# Designing a nanobody against prophage integrase IntS

Target, prophage integrase IntS (possibly a single domain): MALSDTAIRNAKPQTKQYKLFDGGGLFLIVRPTGAKLWRLKYRFGGKELQLSIGTYPETTLKEARERREDARRTMDAGADPSVERKKVAAAAVLAAGSTFSVIAEE

Starting nanobody: EVQLVESGGGLVQPGGSLRLSCAASGYGFSKYDFGWYRQAPGKGREFVAAILSSDSTNYADSVKGRFTISRDNSKNTVYLQMNSLRAEDTAVYYCAAGYEEDVDTTYWGQGTQVTVSS

Co-folded model of the target and the binder:
């Protein structure tokens, strides 16, 4: 059954972490510390993998679902969503360094 | 790895206050999320309060408005300020810690006894 925002907000931590499932491989880990972590379970290259896609509530249910669909499109294009996320993060760090640090020192 | 040591428990009258401390050892304190749990005799351990590395907090409904969780990264310590204490708050209080990159591991302290009695 798909999640609602009310169900997520009302989910309380327990001594053992547990999962709340939205479907399509999207689930939320409720950790004993109260952290609510979005994960996407997917298959790529014959392996079962997980992608960390944000933390509730900073990443909303709607945003988590959008990121699930983005990951599906990436896989449909033949790429691993985890690898693509790392490429985007690395490019952002490089661009920030080039705009500020590297240009200033050259 | 982190080790947790709770302190500050004791005997207090109804309506009184106590502050619990959870001292954490190890590097990276500011990256950890922390929670307080309690276990009354004959009951399961239940959630009390949590503070995330982002400083976001969450409370069990039974303690909202009376308890405040906080953290001091300079002392590697998490606090639980307990006000307006009631008999039903009597329990052993446990500190819990977790780190996002080690999702399968939760660290627990040994607990500290809080007794609210006339």
């Amino acid at each position: 059954m798909a999640l609602s925002d009310t169900a997520i907000r009302n989910a309380k931590p327990q001594t053992k972490q547990y999962k709340l499932f939205d479907g399509g491989g999207l689930f939320l880990i409720v950790r004993p510390t109260g952290a609510k972590l979005w994960r996407l379970k997917y298959r790529f290259g014959g392996k079962e993998l997980q992608l960390s896609i944000g933390t509730y509530p900073e990443t909303t249910l709607k945003e988590a679902r959008e990121r699930r669909e983005d990951a599906r499109r990436t896989m449909d294009a033949g790429a691993d969503p985890s690898v693509e996320r790392k490429k985007v993060a690395a490019a952002a760090v490089l661009a920030a360094g080039s705009t500020f640090s590297v240009i200033a020192e050259e | 790895e982190v080790q947790l040591v709770e302190s500050g428990g004791g005997l207090v009258q109804p309506g009184g206050s106590l502050r619990l401390s959870c001292a954490a050892s190890g590097y990276g304190f500011s990256k950890y999320d922390f929670g307080w749990y309690r276990q009354a005799p004959g009951k399961g351990r239940e959630f009390v309060a949590a503070i995330l590395s982002s400083d976001s907090t969450n409370y069990a409904d039974s303690v909202k408005g009376r308890f405040t969780i906080s953290r001091d990264n300079s002392k590697n310590t998490v606090y639980l300020q307990m006000n307006s204490l009631r008999a039903e708050d009597t329990a052993v209080y446990y500190c819990a810690a977790g780190y996002e990159e080690d999702v399968d591991t939760t660290y627990w302290g040994q607990g500290t006894q809080v007794t609210v009695s006339s």

The site combines the target's strand residues I29, R31, G34, A35, L37 and R39 with loop residues including P13, Q14, T15, Q17, P32, T33, T55, P57 and E58. The starting binder meets it with its framework and all three CDR loops, numbered here sequentially along the chain.

Every structure and every effect of a mutation below is computed, not measured. Each mutant is built on and compared with the template, the best design so far.

## Mutant 1

Problem: Binder L52 (CDR2) rests on target A35, and binder V103 (CDR3) on target R31. What does L52->N/V103->N do?

Solution: The modelled interface deteriorates, and no reliable pose emerges. Two nonpolar contact residues become polar amides, which probably pack less well, though either could be responsible. The template stays.

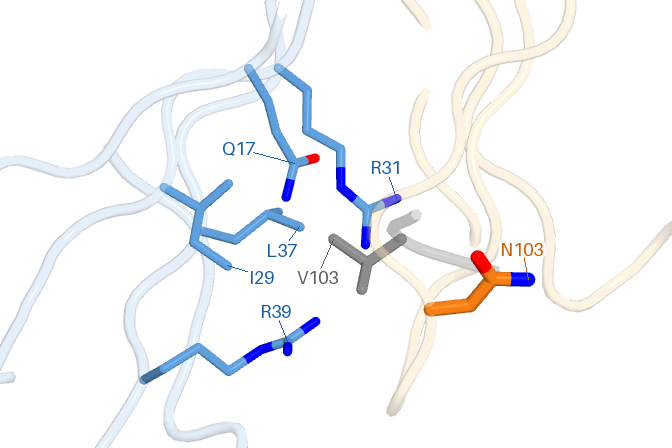
V103->N near target I29, R31 and L37, with the old side chain gray, the new one orange and target residues blue. Throughout, dashed lines are the polar contacts of just the one model drawn; the text follows the consensus of the predictions, so the two can differ.

## Mutant 2

Problem: Binder G98 (CDR3) only grazes target R31 and T33. How does G98->H fare?

Solution: Computed binding goes down sharply, leaving the pose uncertain. There may be no room for a side chain, or the loop may need glycine's backbone freedom. The template keeps G98.

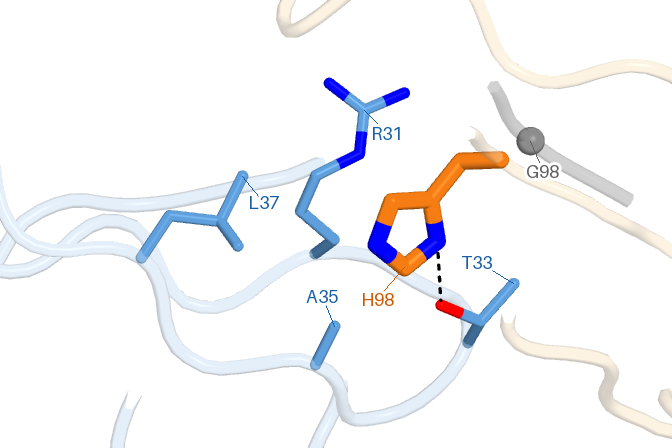
G98->H with target R31, T33, A35 and L37.

## Mutant 3

Problem: Binder S56 (CDR2) has no consistent target contact, while V103 lies against target R31. What follows from S56->Y/V103->I?

Solution: The modelled interface improves. Y56 reaches target P57, and I103 keeps the R31 packing while adding a backbone hydrogen bond to it. Binder K64 also no longer sits near the like-charged target K12. Aromatic rings pack well on proline, and isoleucine extends valine's branched shape, so either mutation could help. Both enter the template.

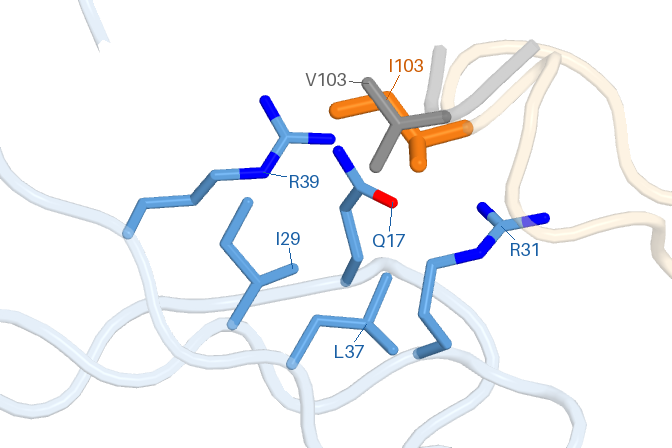
V103->I with target Q17, I29, R31, L37 and R39.

## Mutant 4

Problem: Binder G35 (CDR1) just brushes target T33, and I103 holds target R31 through packing and a backbone hydrogen bond. What is the effect of G35->M/I103->L?

Solution: Computed binding falls steeply, with no dependable pose. Methionine may crowd the space by target T33, or leucine's different branching may fit poorly. Neither is adopted.

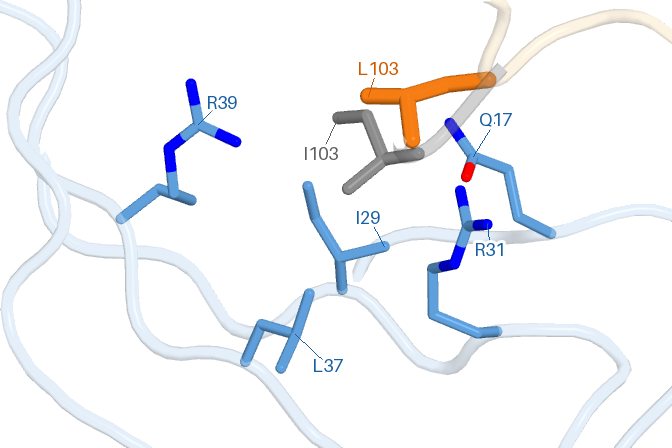
I103->L with target Q17, I29, R31, L37 and R39.

## Mutant 5

Problem: Binder G35 lies at the edge of target T33. What happens with G35->K alone?

Solution: The modelled interface deteriorates greatly, and the binder has no trustworthy placement. Since lysine and methionine both appear in large losses, bulk is a likelier cause than charge alone. G35 remains.

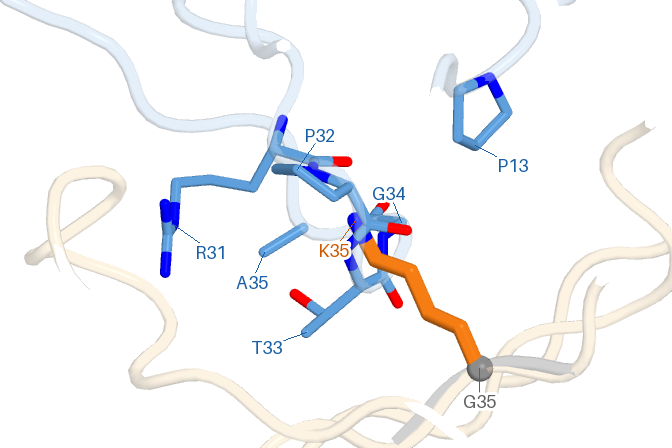
G35->K laid onto the template's pose, with target P32, T33 and G34.

## Mutant 6

Problem: In CDR3, binder Y99 hardly meets target R31, and T106 sits on target P32. What does Y99->T/T106->V bring?

Solution: Computed binding goes up. T99 remains marginal, V106 still covers P32, and binder D102 gains a backbone hydrogen bond to target R31, although binder K64 again approaches target K12. Replacing a hydroxyl with a methyl plausibly suits the nonpolar proline, but losing the tyrosine could also help the loop settle. The template takes both.

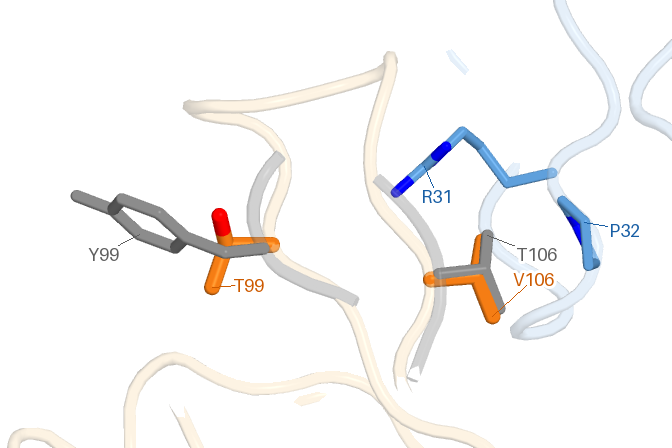
Y99->T/T106->V with target R31 and P32.

## Mutant 7

Problem: Binder T99 skims target R31, and binder T105 makes a backbone hydrogen bond to it. Does T99->N/T105->N matter?

Solution: The modelled interface is essentially unchanged. N99 is just as peripheral, and N105 keeps the bond, presumably because a main-chain interaction can survive a side-chain swap. The template keeps its threonines.

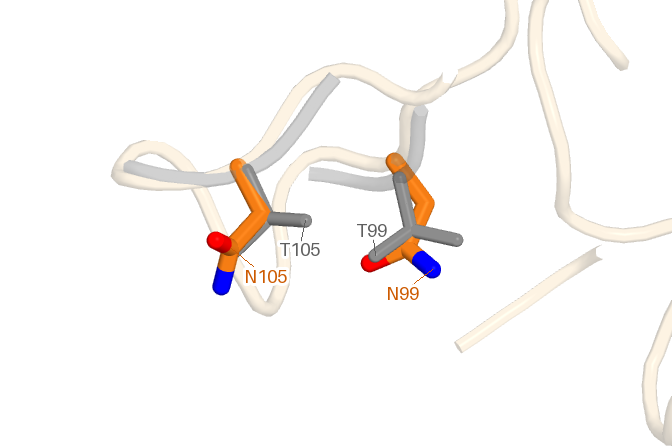
T99->N/T105->N, with no target residue near enough to draw.

## Mutant 8

Problem: Binder A50 (CDR2) lightly touches target T33 and G34. How does A50->L turn out?

Solution: Computed binding drops a long way. L50 packs against target G34 and A35, and binder D33 and T99 gain contacts with target A35 and R31. However, binder L52 leaves target G34, and binder N58 and Y59 lose their hydrogen bonds to target K12. The larger side chain seems to disturb the fit around it. A50 is retained.

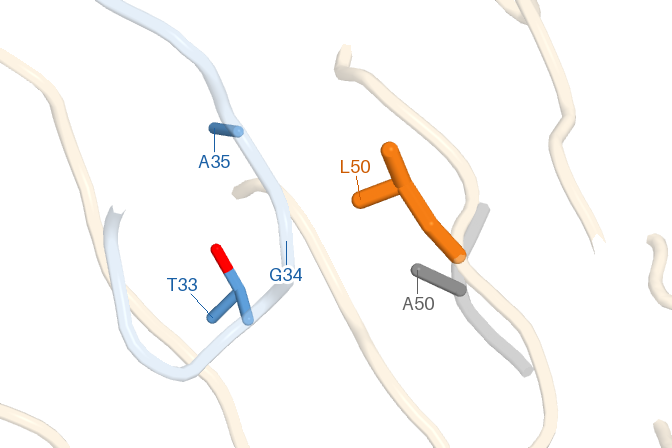
A50->L with target T33, G34 and A35.

## Mutant 9

Problem: Binder E100 (CDR3) lies against target L37 and T55, hydrogen-bonding to the latter. What comes of E100->D?

Solution: Computed binding holds about level. The shorter acid keeps L37 but no longer reaches T55, suggesting that this hydrogen bond contributes little. E100 stays in the template.

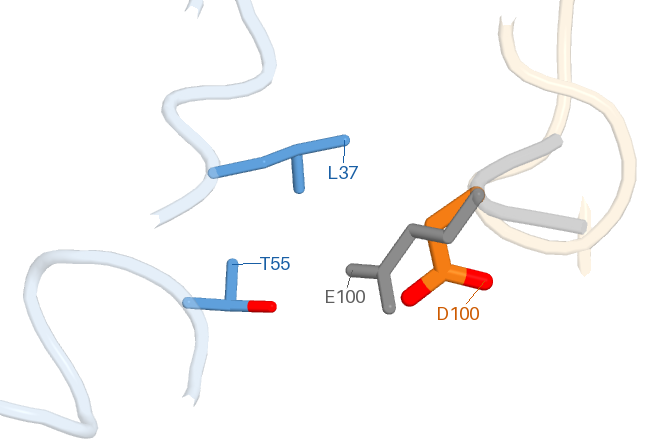
E100->D with target L37 and T55.

## Mutant 10

Problem: Binder Y59 (CDR2) has a backbone hydrogen bond to target K12, and T99 grazes target R31. What does Y59->F/T99->N do?

Solution: The modelled interface neither improves nor deteriorates appreciably. F59 has no lasting target contact and N99 stays marginal, so the bond to K12 appears dispensable. The template is unchanged.

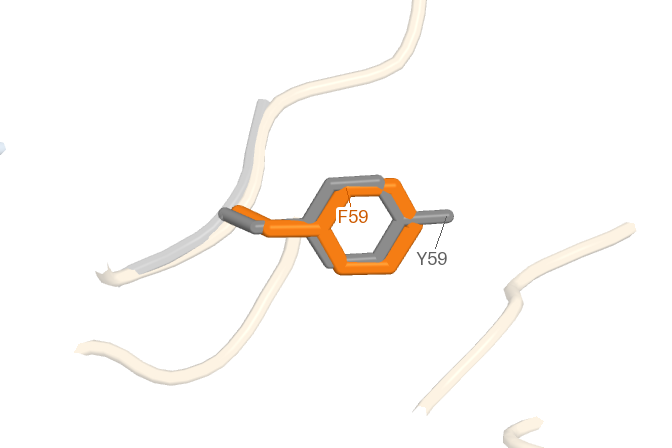
Y59->F, with no target residue within drawing range.

## Mutant 11

Problem: Binder N58 (CDR2) hydrogen-bonds to target K12, and G98 borders target R31 and T33. What is the result of N58->E/G98->K?

Solution: Computed binding goes down heavily, and no convincing pose forms. Glutamate could in principle pair with target K12, but its effect cannot be separated here. Lysine at 98 is the likelier cause, given mutant 2 and the nearby positive charge of target R31. Neither is carried forward.

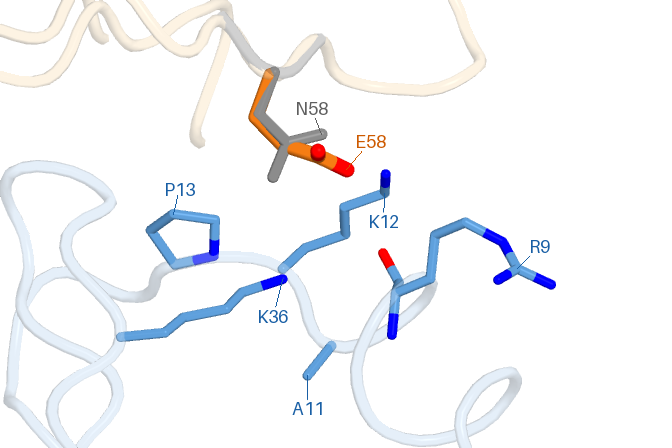
N58->E laid onto the template's pose, with target R9, K12, P13 and K36.

## Mutant 12

Problem: Binder F34 (CDR1) makes only glancing contact with target T33. How does F34->I fare?

Solution: The modelled interface improves. I34 is equally distant from the target, while binder N58 and Y59 lose their hydrogen bonds to target K12 and binder K64 loses its unfavorable proximity to it. These contacts do not clearly explain the gain. This position usually faces the nanobody core, so internal repacking may be involved. I34 joins the template.

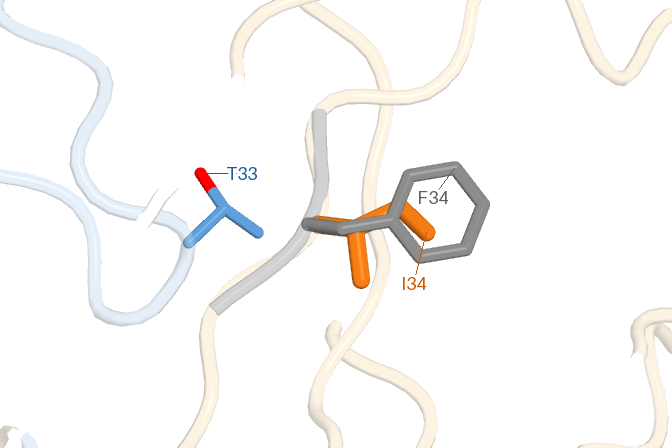
F34->I with target T33.

## Mutant 13

Problem: Binder N58 now just brushes target P13, and E100 contacts target L37 and T55, with a hydrogen bond to T55. What about N58->I/E100->Y?

Solution: Computed binding goes down. I58 settles on target G34, and Y100 keeps L37 but loses T55. Aspartate lost T55 harmlessly, so likelier causes are the ring's bulk, the missing negative charge near target R39, or the mutation at 58. The template stands.

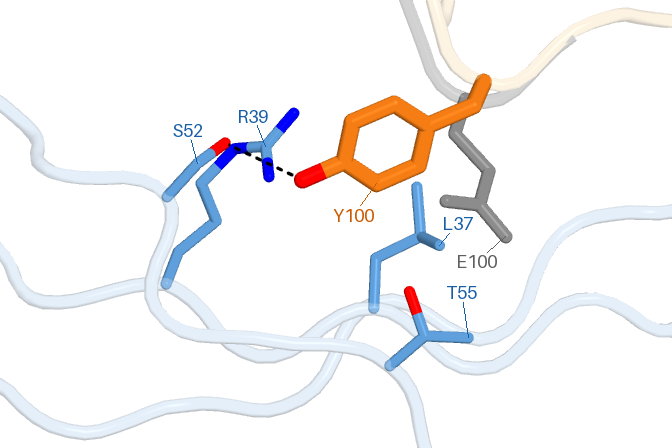
E100->Y with target L37, R39, S52 and T55.

## Mutant 14

Problem: Binder D33 (CDR1) is barely in contact with target T33 and A35. What does D33->E change?

Solution: The modelled interface deteriorates severely. E33 packs on target A35 and binder V106 gains target T33, so the contacts do not account for the loss. With charge preserved, the extra length is the probable trouble. D33 is kept.

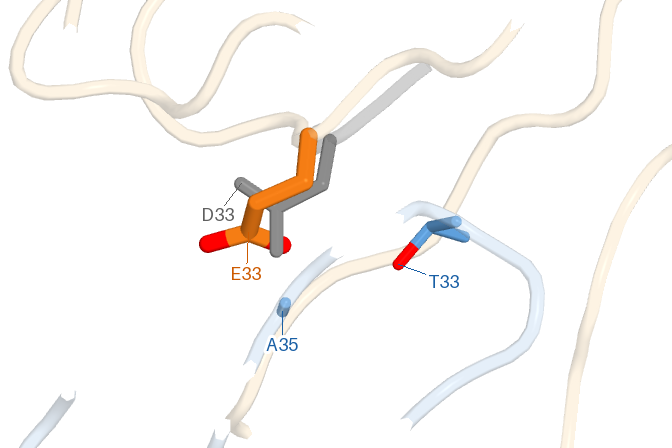
D33->E with target T33 and A35.

## Mutant 15

Problem: Binder S54 (CDR2) skims target E58, and binder A97 (CDR3) skims target T33. What follows from S54->Y/A97->L?

Solution: There is a large fall in computed binding. Y54 rests on target T55, and L97 still scarcely meets T33, which leaves the fall unexplained. Leucine may crowd the base of CDR3, but the tyrosine cannot be ruled out. The template takes neither.

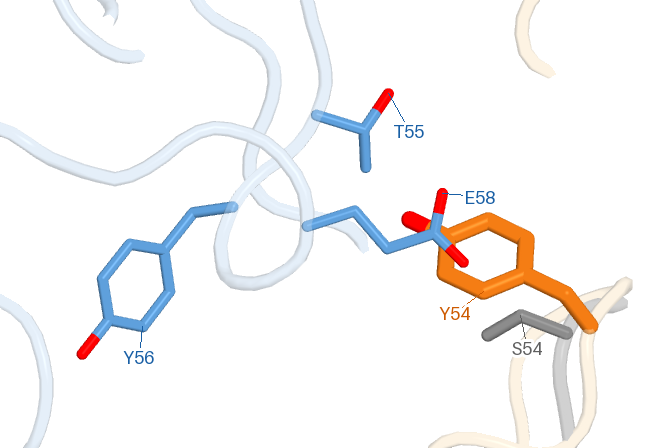
S54->Y with target T55, Y56 and E58.

## Mutant 16

Problem: Binder S54 lies on the fringe of target E58. Binder I103 packs on target R31 and makes backbone hydrogen bonds to target Q17 and R31. How does S54->K/I103->W turn out?

Solution: The modelled interface deteriorates. K54 forms a salt bridge with E58, and W103 lies on target I29 and R39, keeping the R31 bond but losing the R31 packing and the Q17 bond. Binder E100 leaves target L37, and binder K64 returns toward target K12. Tryptophan may displace CDR3 by more than an exposed salt bridge can repay, though neither is tested alone. The template stays.

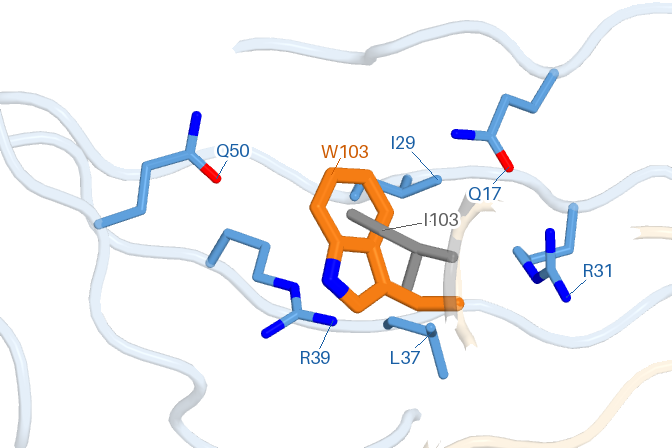
I103->W with target Q17, I29, R31, L37 and R39.

## Mutant 17

Problem: In CDR3, binder A96 grazes target T33, and G98 grazes target R31 and T33. What does A96->G/G98->W do?

Solution: Computed binding goes far down, without a reliable pose. Tryptophan fits the pattern of losses with large residues at 98, although glycine at 96 might also loosen the loop's base. Both are discarded.

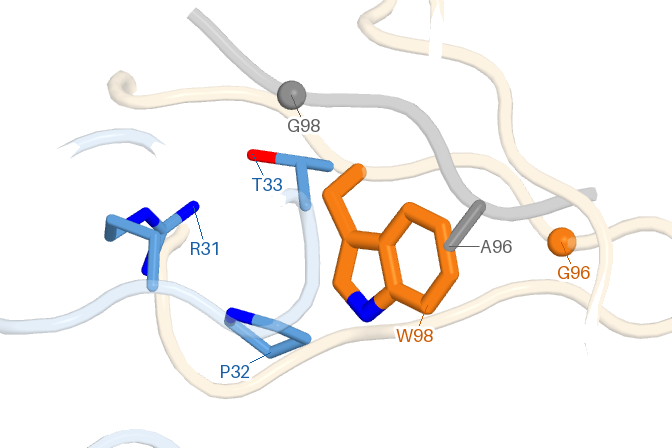
A96->G/G98->W with target R31, P32 and T33.

## What this target wants

The best design is mutant 12, carrying F34->I/S56->Y/Y99->T/V103->I/T106->V. Its computed binding is far above that of the start, and its interface is predicted with moderate confidence.

Final nanobody: EVQLVESGGGLVQPGGSLRLSCAASGYGFSKYDIGWYRQAPGKGREFVAAILSSDYTNYADSVKGRFTISRDNSKNTVYLQMNSLRAEDTAVYYCAAGTEEDIDTVYWGQGTQVTVSS

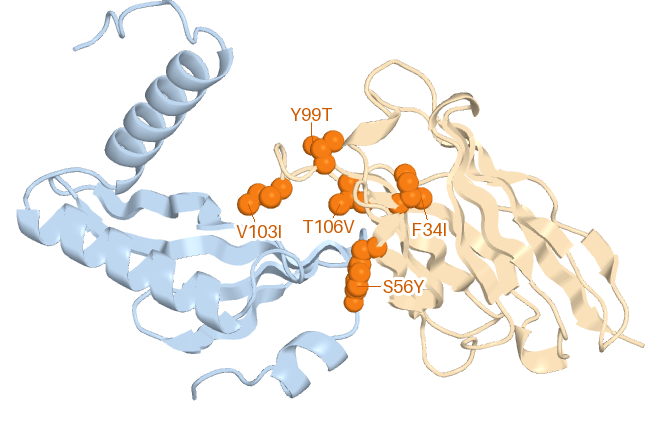
The final complex, with the target pale blue, the binder pale orange and side chains that differ from the start as orange spheres.

The predictions favor a CDR3 whose backbone hydrogen-bonds to target R31 through binder positions 102, 103 and 105. They favor branched nonpolar residues at 103 and 106, with isoleucine on target R31 and valine on target P32, and either acid at 100 beside target L37. In CDR2, the favored design places L52 on target A35 and Y56 on target P57. Binder Y56, I103 and V106 all arrived in double mutations, so their individual shares are unknown, whereas I34 helps by itself.

The binder framework, never varied, supplies the rest: Y37 packs on target Q14, T15 and P32 and hydrogen-bonds to the backbone of Q14 and P32, F47 covers target P13, and R45 and W108 meet target T15.

Above all, the predictions disfavor added bulk facing the target's T33 to A35 stretch, where the binder does best with D33, G35, A50 and G98. Binder positions 59, 99 and 105 tolerate the modest swaps tried, and hydrogen bonds to target K12 and T55 appear optional. New contacts elsewhere are no guarantee of better predicted binding when this close fit is disturbed.